A binder at this site on a Burkholderiaceae phosphatase faces a mixed chemical problem. A valine-rich strand offers nonpolar side chains and backbone groups that can hydrogen-bond, while the neighbouring loops and helices add polar and acidic residues. The binder, a nanobody, has to cover the greasy parts without stranding polar groups away from water. All structures and outcomes here are computed predictions, and none has been checked by experiment.

Target sequence: MVIEAIVTRLDAAFAQIEATPDSHESRHQRDAIIQWLDRASEEGYRLGLVTTLPAARLSDMFEGQFGRANLDRFSVVVTDANQKDSGSNQHPFDVALQALGVPPERAVAIASSEPERREAEHFGLSRCVSITDTVRSIASAGLH

Starting nanobody: EVQLVESGGGLVQAGGSLRLSCVASGIPLSKFQAAWYRQPPGNERDWVATILRRGTNYADSVKGRFTVSRDNAKNTLYLQMNSLEPEDTATYYCWDIMNRIWGQGTLVTVSS

Predicted starting complex, target first:
């Protein structure tokens, strides 16, 4: 069992952080996200971000709330902010995983809300965790 | 608004080389994540190569012959194609992964 990639869906956390950047909850979510990024780097996983934020807003938020270096830790970023359905039905998780060259069974999803976790499971990522979960290692994340 | 413009296509003899360019506007290229695809005449679009914020990947059919790179100062993505074969004949497209936007394509014809 080999995990090669992490795909993150963090829009709920981003919305909270944008709305109330100084709140306890927003600081907690920021810290949790940074801890996961640090851990992914230490364990050598390829990292993808899927978001509904426009690219410019995502860039501004990372510079203001996470530091620019943390956005650069993602190997791929996919946004569907400006995506009108032009006939493409490719799920943004699929776009990210194809770009990373990693099949879904070798990826773990990290989500910032229950709906985002369910989205990842429905797509076919059987290993899905919340940013607030405590796990011993990313390789064991999302196992029953 | 993100726009991608490919150029550098043309007619080349088998065994030759060609360098394609994709000029991006509307995003800093240092954050640019893109793929090259190609569409042979009468066929579907096939993936060729990907350049990410970190790392590159190639289709088996082009590995060792094609190299993708970028020049941040010129906001330009390149596809260097060596040892070209008639089967490489196609319209080549640049695709912005982040925003999922296609360029208009540039035609490469490899003659025997």
């Amino acid at each position: 069992m080999v995990i090669e990639a992490i795909v993150t869906r963090l829009d709920a956390a981003f919305a909270q952080i944008e709305a109330t950047p100084d709140s306890h909850e927003s600081r907690h979510q920021r810290d949790a996200i940074i801890q996961w990024l640090d851990r992914a780097s230490e364990e050598g996983y390829r990292l993808g971000l899927v978001t509904t934020l426009p690219a410019a807003r995502l860039s501004d938020m990372f510079e203001g709330q996470f530091g620019r270096a943390n956005l650069d830790r993602f190997s791929v970023v996919v946004t569907d902010a400006n995506q009108k359905d032009s006939g493409s039905n490719q799920h943004p998780f699929d776009v990210a995983l194809q770009a990373l060259g990693v099949p879904p069974e070798r990826a773990v999803a990290i989500a910032s809300s229950e709906p985002e976790r369910r989205e990842a499971e429905h797509f076919g990522l059987s290993r899905c965790v919340s940013i607030t979960d405590t796990v011993r290692s990313i390789a064991s994340a999302g196992l029953h | 608004e993100v726009q991608l413009v490919e150029s550098g296509g043309g007619l080349v003899q088998a065994g030759g080389s060609l360098r394609l360019s994709c000029v991006a506007s509307g995003i800093p290229l240092s954050k640019f994540q893109a793929a090259w695809y190609r569409q042979p005449p009468g066929n579907e679009r096939d993936w060729v190569a990907t350049i990410l914020r970190r790392g590159t990947n190639y289709a088996d059919s082009v590995k060792g012959r094609f190299t993708v790179s970028r020049d941040n100062a010129k906001n330009t993505l390149y596809l260097q194609m060596n040892s070209l074969e008639p089967e490489d004949t196609a319209t080549y497209y640049c695709w912005d992964i982040m925003n999922r936007i296609w360029g208009q394509g540039t035609l490469v014809t490899v003659s025997s």

Residues are numbered sequentially along each chain, not by an antibody scheme. Each trial changes the parent, meaning the best design so far.

Q: Does R54Y, in the binder's CDR2, sacrifice predicted binding strength?

A: Yes, predicted strength falls. Arg54 hydrogen-bonds to the backbone of target Asp72 and rests against target Ser75. With tyrosine, no reliable binding pose emerges. A rigid, uncharged ring may be a poor substitute for a flexible cation beside this acidic loop. The parent stays.

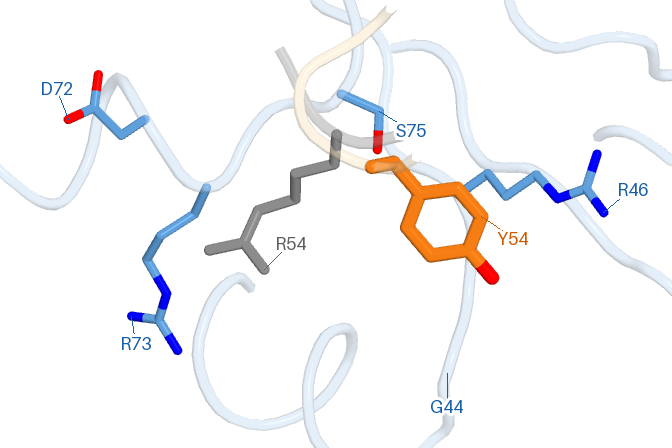
R54Y near target Asp72, Arg73 and Ser75, with the old side chain gray, the new one orange and target residues blue. These views use one predicted model apiece and draw its polar contacts as dashes; the description keeps to bonds found in a majority of the models.

Q: Is binding lost with K31I, in CDR1?

A: No, it is predicted to be roughly preserved. Neither lysine nor isoleucine makes lasting contact with the target, which probably explains the indifference, although binder Arg54 loses its packing against target Ser75. The change is not kept.

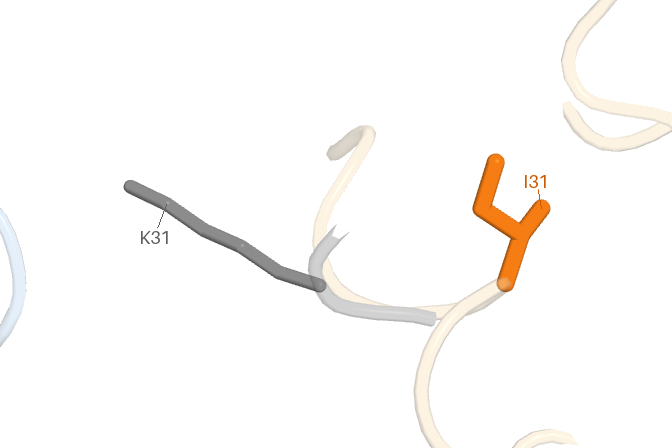
K31I, with the old binder laid onto the new pose and no target residue close enough to draw.

Q: Is N57T, in CDR2, worth making?

A: Probably, yes. A gain in binding is predicted. Asn57 hydrogen-bonds to the backbone of target Ala99, whereas the shorter, branched threonine has no stable contact here, so the contacts do not explain the gain. This design becomes the parent.

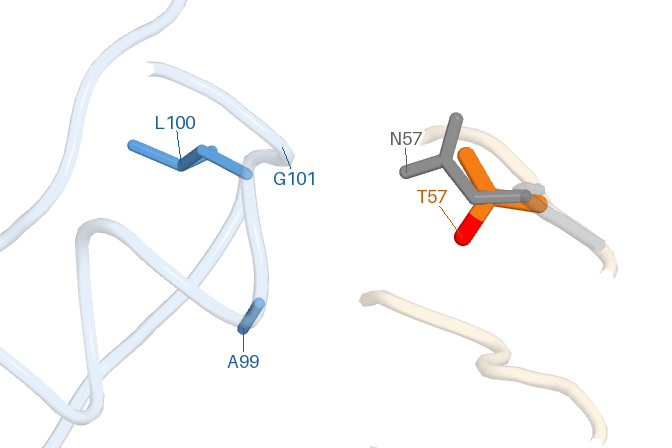
N57T near target Ala99, Leu100 and Gly101.

Q: Would R54P likely compromise the binder's hold on the target?

A: Yes, the predicted hold weakens greatly. In this parent Arg54 lies against target Ser75, and with proline the binder finds no dependable pose. Proline removes the long, charged side chain and constrains the backbone, which may distort CDR2. The change is dropped.

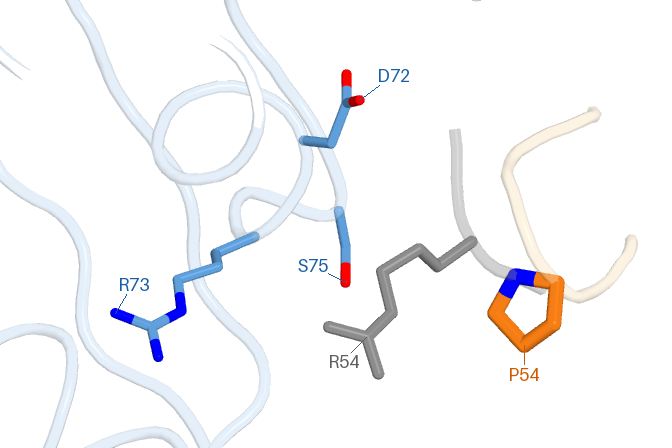
R54P near target Asp72, Arg73 and Ser75.

Q: Does M98K, in CDR3, sacrifice binding strength?

A: Yes, a large loss is predicted. Met98 nestles against target Ala55, Val77 and Thr79, and its backbone hydrogen-bonds with that of Thr79. The lysine variant cannot be placed with confidence. Lysine is similarly long, but its charged tip probably suits this largely nonpolar patch badly. Methionine stays.

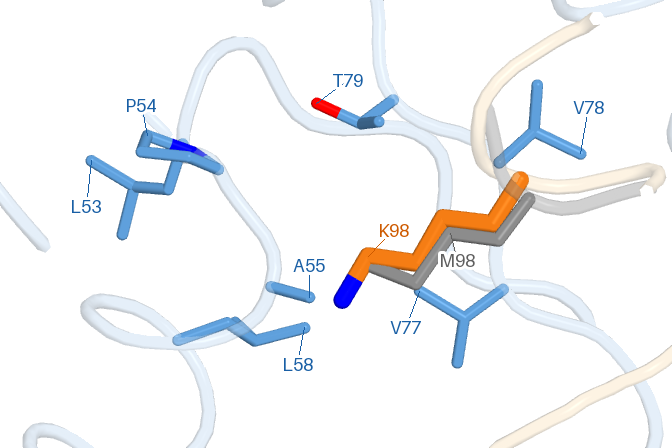
M98K near target Ala55, Val77 and Thr79, with the variant laid onto the earlier design's pose.

Q: Is binding lost with R53E, in CDR2?

A: Yes, predicted binding declines sharply. Arg53 forms a salt bridge with target Asp72, packs against target Phe74 and Ser75, and hydrogen-bonds to their backbones. Glutamate keeps none of this, plausibly because Asp72 repels it.

Elsewhere, binder Pro28 leaves target Ala55 and Ala56, and binder Gln33 stops packing against target Val77. Binder Tyr37 gains hydrogen bonds to target Gln90 and Gln98, and binder Trp47 meets Gln98, but these do not make up the loss. The parent stays.

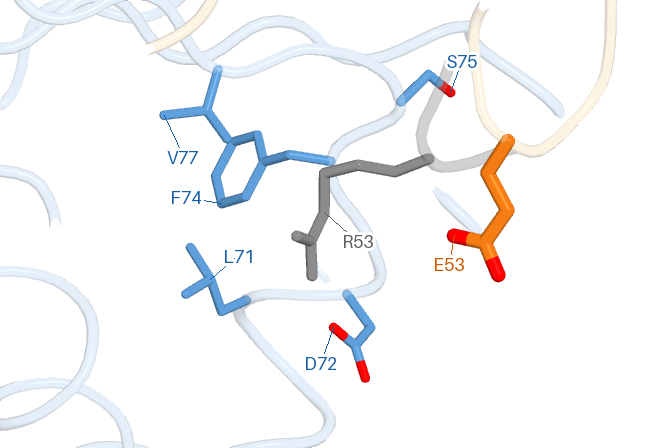
R53E near target Asp72, Phe74 and Ser75.

Q: Is R54Y worth making now that the parent carries Thr57?

A: Probably not; binding is predicted to fall steeply. Arg54 gives up its contact with target Ser75, and tyrosine again yields no trustworthy pose. Both ring-shaped replacements fare poorly, suggesting that arginine's flexibility or charge matters more than its modest contact implies. Arginine stays.

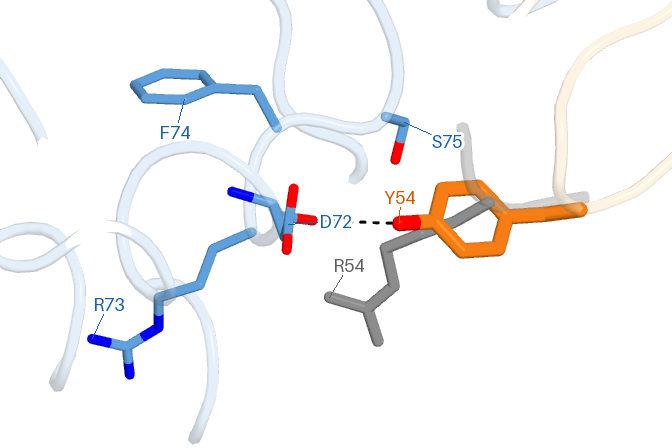
R54Y near target Asp72, Arg73, Phe74 and Ser75.

Q: Would I97L, in CDR3, likely compromise the hold?

A: Yes, it is predicted to loosen severely. Ile97 touches target Ala99, while the leucine variant has no convincing pose. The two side chains are equally large and similarly greasy, so shape may matter in this parent, but the contacts do not reveal how. The change is discarded.

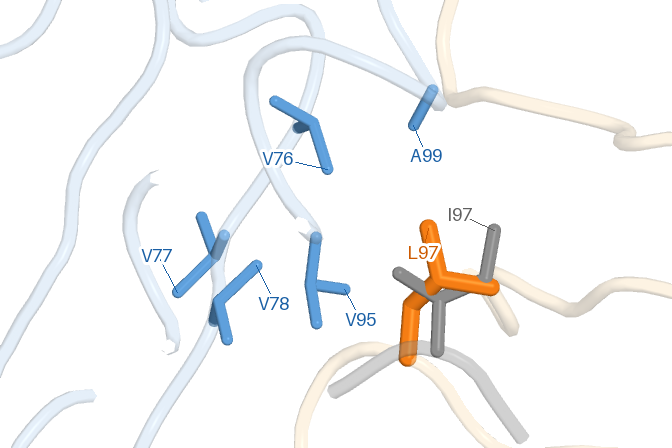
I97L near target Val76, Val78, Val95 and Ala99.

Q: Does R100N, in CDR3, sacrifice binding strength?

A: No, predicted strength improves greatly. Arg100 makes a salt bridge with target Asp80, hydrogen-bonds to the backbones of target Thr79 and Gln90, and leans on target Val95. Asparagine merely grazes target Thr79, Ala81 and Asn82, and the binder shifts position.

Framework Tyr37 now hydrogen-bonds to target Gln90 and Gln98, and framework Trp47 lies against Gln98. Binder Pro28 leaves target Ala55 and Ala56, and binder Gln33 loses its packing with target Val77. The smaller side chain may let the binder settle more favorably, although the same contacts came and went with R53E, so they cannot be the whole explanation. This design becomes the parent.

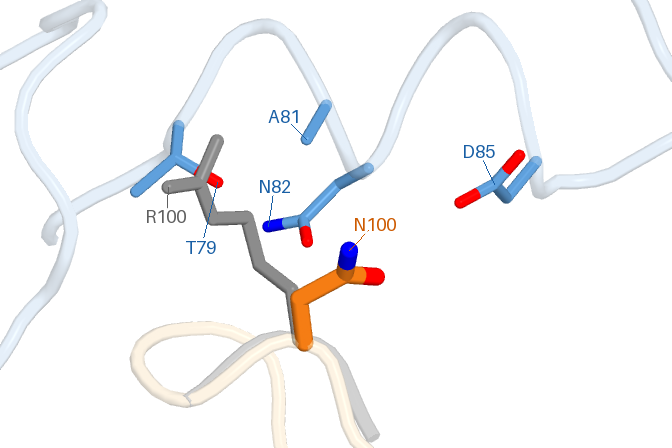
R100N near target Thr79, Ala81 and Asn82, with the old binder laid onto the new pose.

Q: Is binding lost with L52W, in CDR2?

A: Yes, predicted binding drops heavily. Leu52 fits against target Ser75, Val76 and Ala99, between strand and helix. Tryptophan leaves the pose unresolved, probably because its double ring is too bulky for that space. Leucine stays.

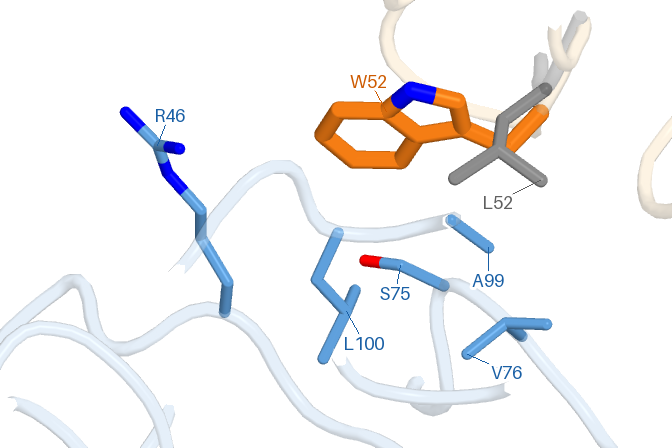
L52W near target Ser75, Val76 and Ala99.

Q: Is F32Q, in CDR1, worth making?

A: Not for binding; essentially no change is expected. Neither phenylalanine nor glutamine engages the target consistently, so swapping a nonpolar ring for an amide seems to matter little to the interface. The parent stays.

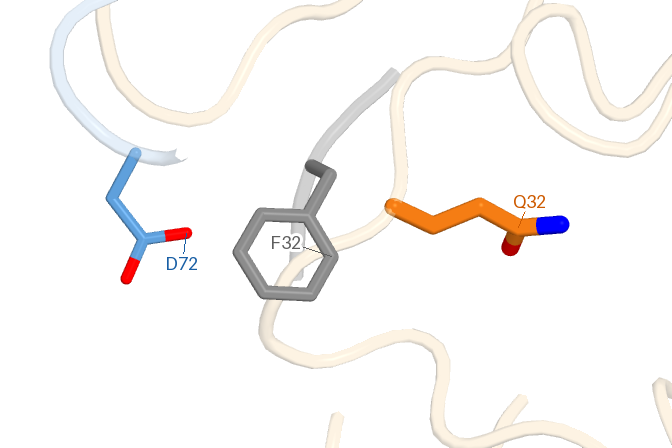
F32Q near target Asp72.

Q: Would I97F likely compromise the hold?

A: Unlikely; the predicted hold stays about the same. In the shifted pose, Ile97 contacts target Val78. Phenylalanine spreads across target Val76, Val78 and Val95, and its backbone hydrogen-bonds with that of target Thr79. Binder Arg53 gains a hydrogen bond to the target's Asp72 backbone, and binder Trp95 and Trp102 reach target Ser88 and Gly87, respectively. However, binder Met98 leaves target Ala55.

A larger ring thus fits in this parent, but added contacts need not improve predicted binding. The change is not kept.

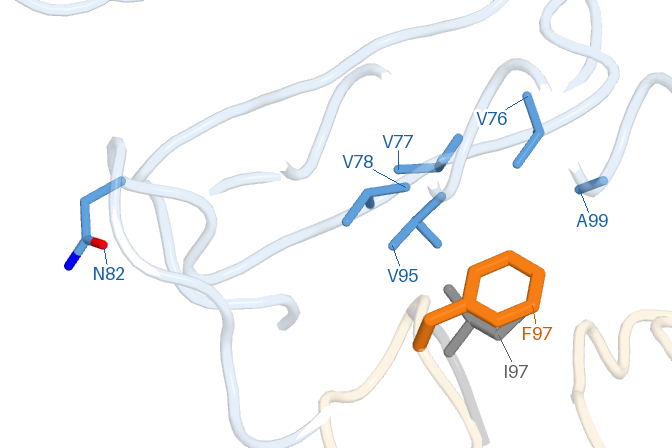
I97F near target Val76, Val78 and Val95.

Q: Does R53N sacrifice binding strength?

A: No, predicted strength is largely preserved. In this parent Arg53 only brushes target Asp72, and asparagine makes no persistent contact. With the salt bridge already gone there is probably little to lose, and unlike glutamate, asparagine brings no negative charge toward Asp72. The parent stays.

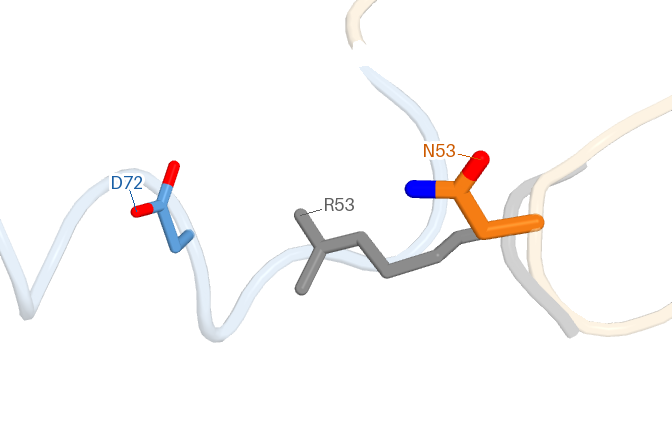
R53N near target Asp72.

Q: Is binding lost with M98Y?

A: No, a gain is predicted. Met98 contacts target Ala55 and Val77. Tyrosine keeps both, extends to target Leu71 and Thr79, and hydrogen-bonds to the Ala55 backbone, while its own backbone bonds to Thr79. The ring probably fills the nonpolar patch better, with a hydroxyl that finds a partner at the edge.

Binder Tyr37 also reaches target Ser88, binder Arg53 hydrogen-bonds to the target's Asp72 backbone, and binder Asn100 bonds to target Asp80. This design becomes the parent.

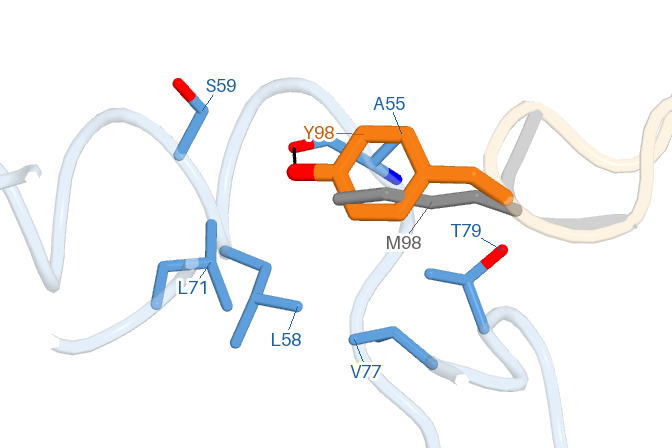
M98Y near target Ala55, Leu71, Val77 and Thr79.

Q: Is Y98Q worth making?

A: Probably not; binding is predicted to fall a long way. Tyr98 covers target Ala55, Leu71, Val77 and Thr79, and with glutamine no credible pose remains. Glutamine can hydrogen-bond but offers little nonpolar surface. Together with the lysine result, this suggests that the patch needs hydrophobic bulk. Tyrosine stays.

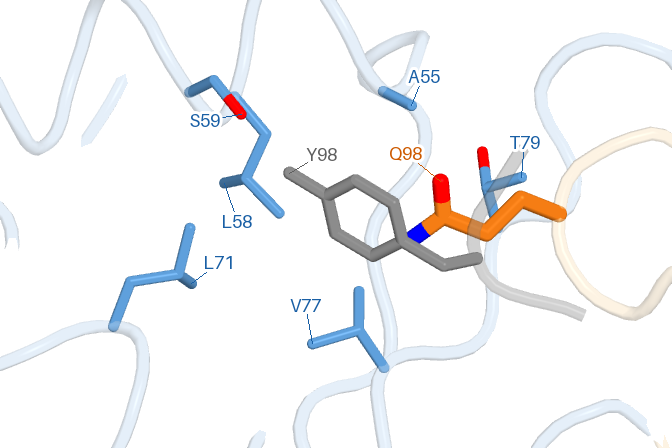
Y98Q near target Ala55, Leu71, Val77 and Thr79.

Q: Would W95S, at the base of CDR3, likely compromise the hold?

A: Yes, the predicted hold is much weaker. Trp95 lies against target Ser88 and Val95, while serine keeps no regular contact, probably leaving a gap. Binder Ile97 picks up target Val95, but binder Tyr37 loses its packing with target Gln90, and binder Asn100 its hydrogen bond to target Asp80. The change is dropped.

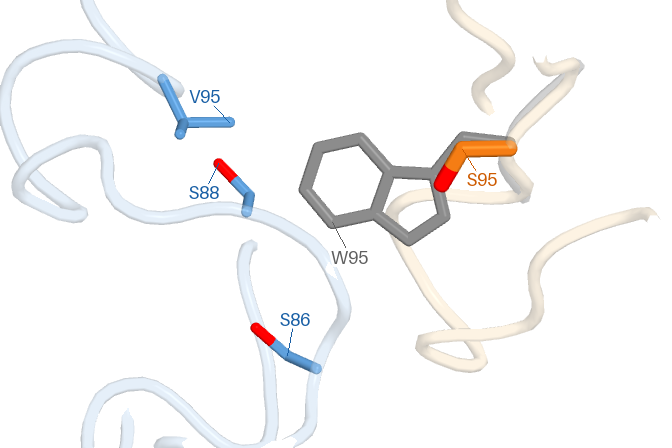
W95S near target Ser86, Ser88 and Val95.

The best design overall carries N57T, R100N and M98Y. It is predicted to bind far better than the starting nanobody, and its interface is modelled with confidence.

Final nanobody: EVQLVESGGGLVQAGGSLRLSCVASGIPLSKFQAAWYRQPPGNERDWVATILRRGTTYADSVKGRFTVSRDNAKNTLYLQMNSLEPEDTATYYCWDIYNNIWGQGTLVTVSS

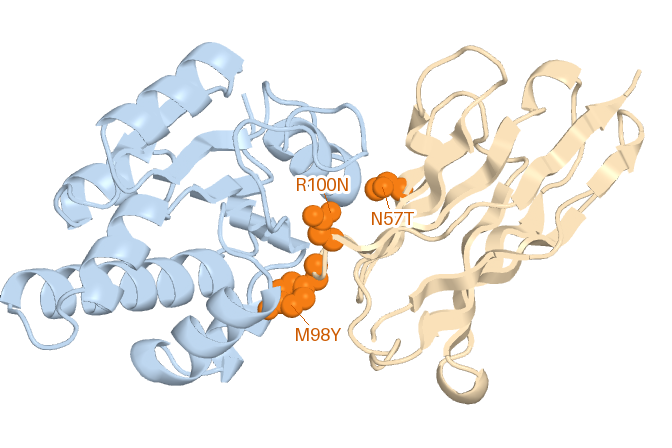
The final complex, with the target pale blue, the binder pale orange and side chains that differ from the start as orange spheres.

The predictions favor a binder that covers the target's strand from Val76 to Val78, and the helices beside it, with well-fitted nonpolar side chains. That means tyrosine at binder position 98, tryptophan at 95, leucine at 52, and isoleucine at 97, where phenylalanine is also tolerated in the shifted pose. Around this core they favor arginine at 54, threonine at 57 and the small, neutral asparagine at 100. In the final model, Thr57 hydrogen-bonds to the target's Gln98 backbone and Gln33 to its Val77 backbone, while framework Tyr37, Glu44, Arg45, Trp47 and Trp102 engage the target's loop from Ser86 to Gln90 and its Gln98.

Binder positions 31 and 32 tolerate the changes tried, and 53 accepts asparagine after the shift. The predictions argue against lysine or glutamine at 98, serine at 95, tryptophan at 52 and tyrosine or proline at 54. They also disfavor glutamate at 53 and leucine at 97, though both were tried only before the shift.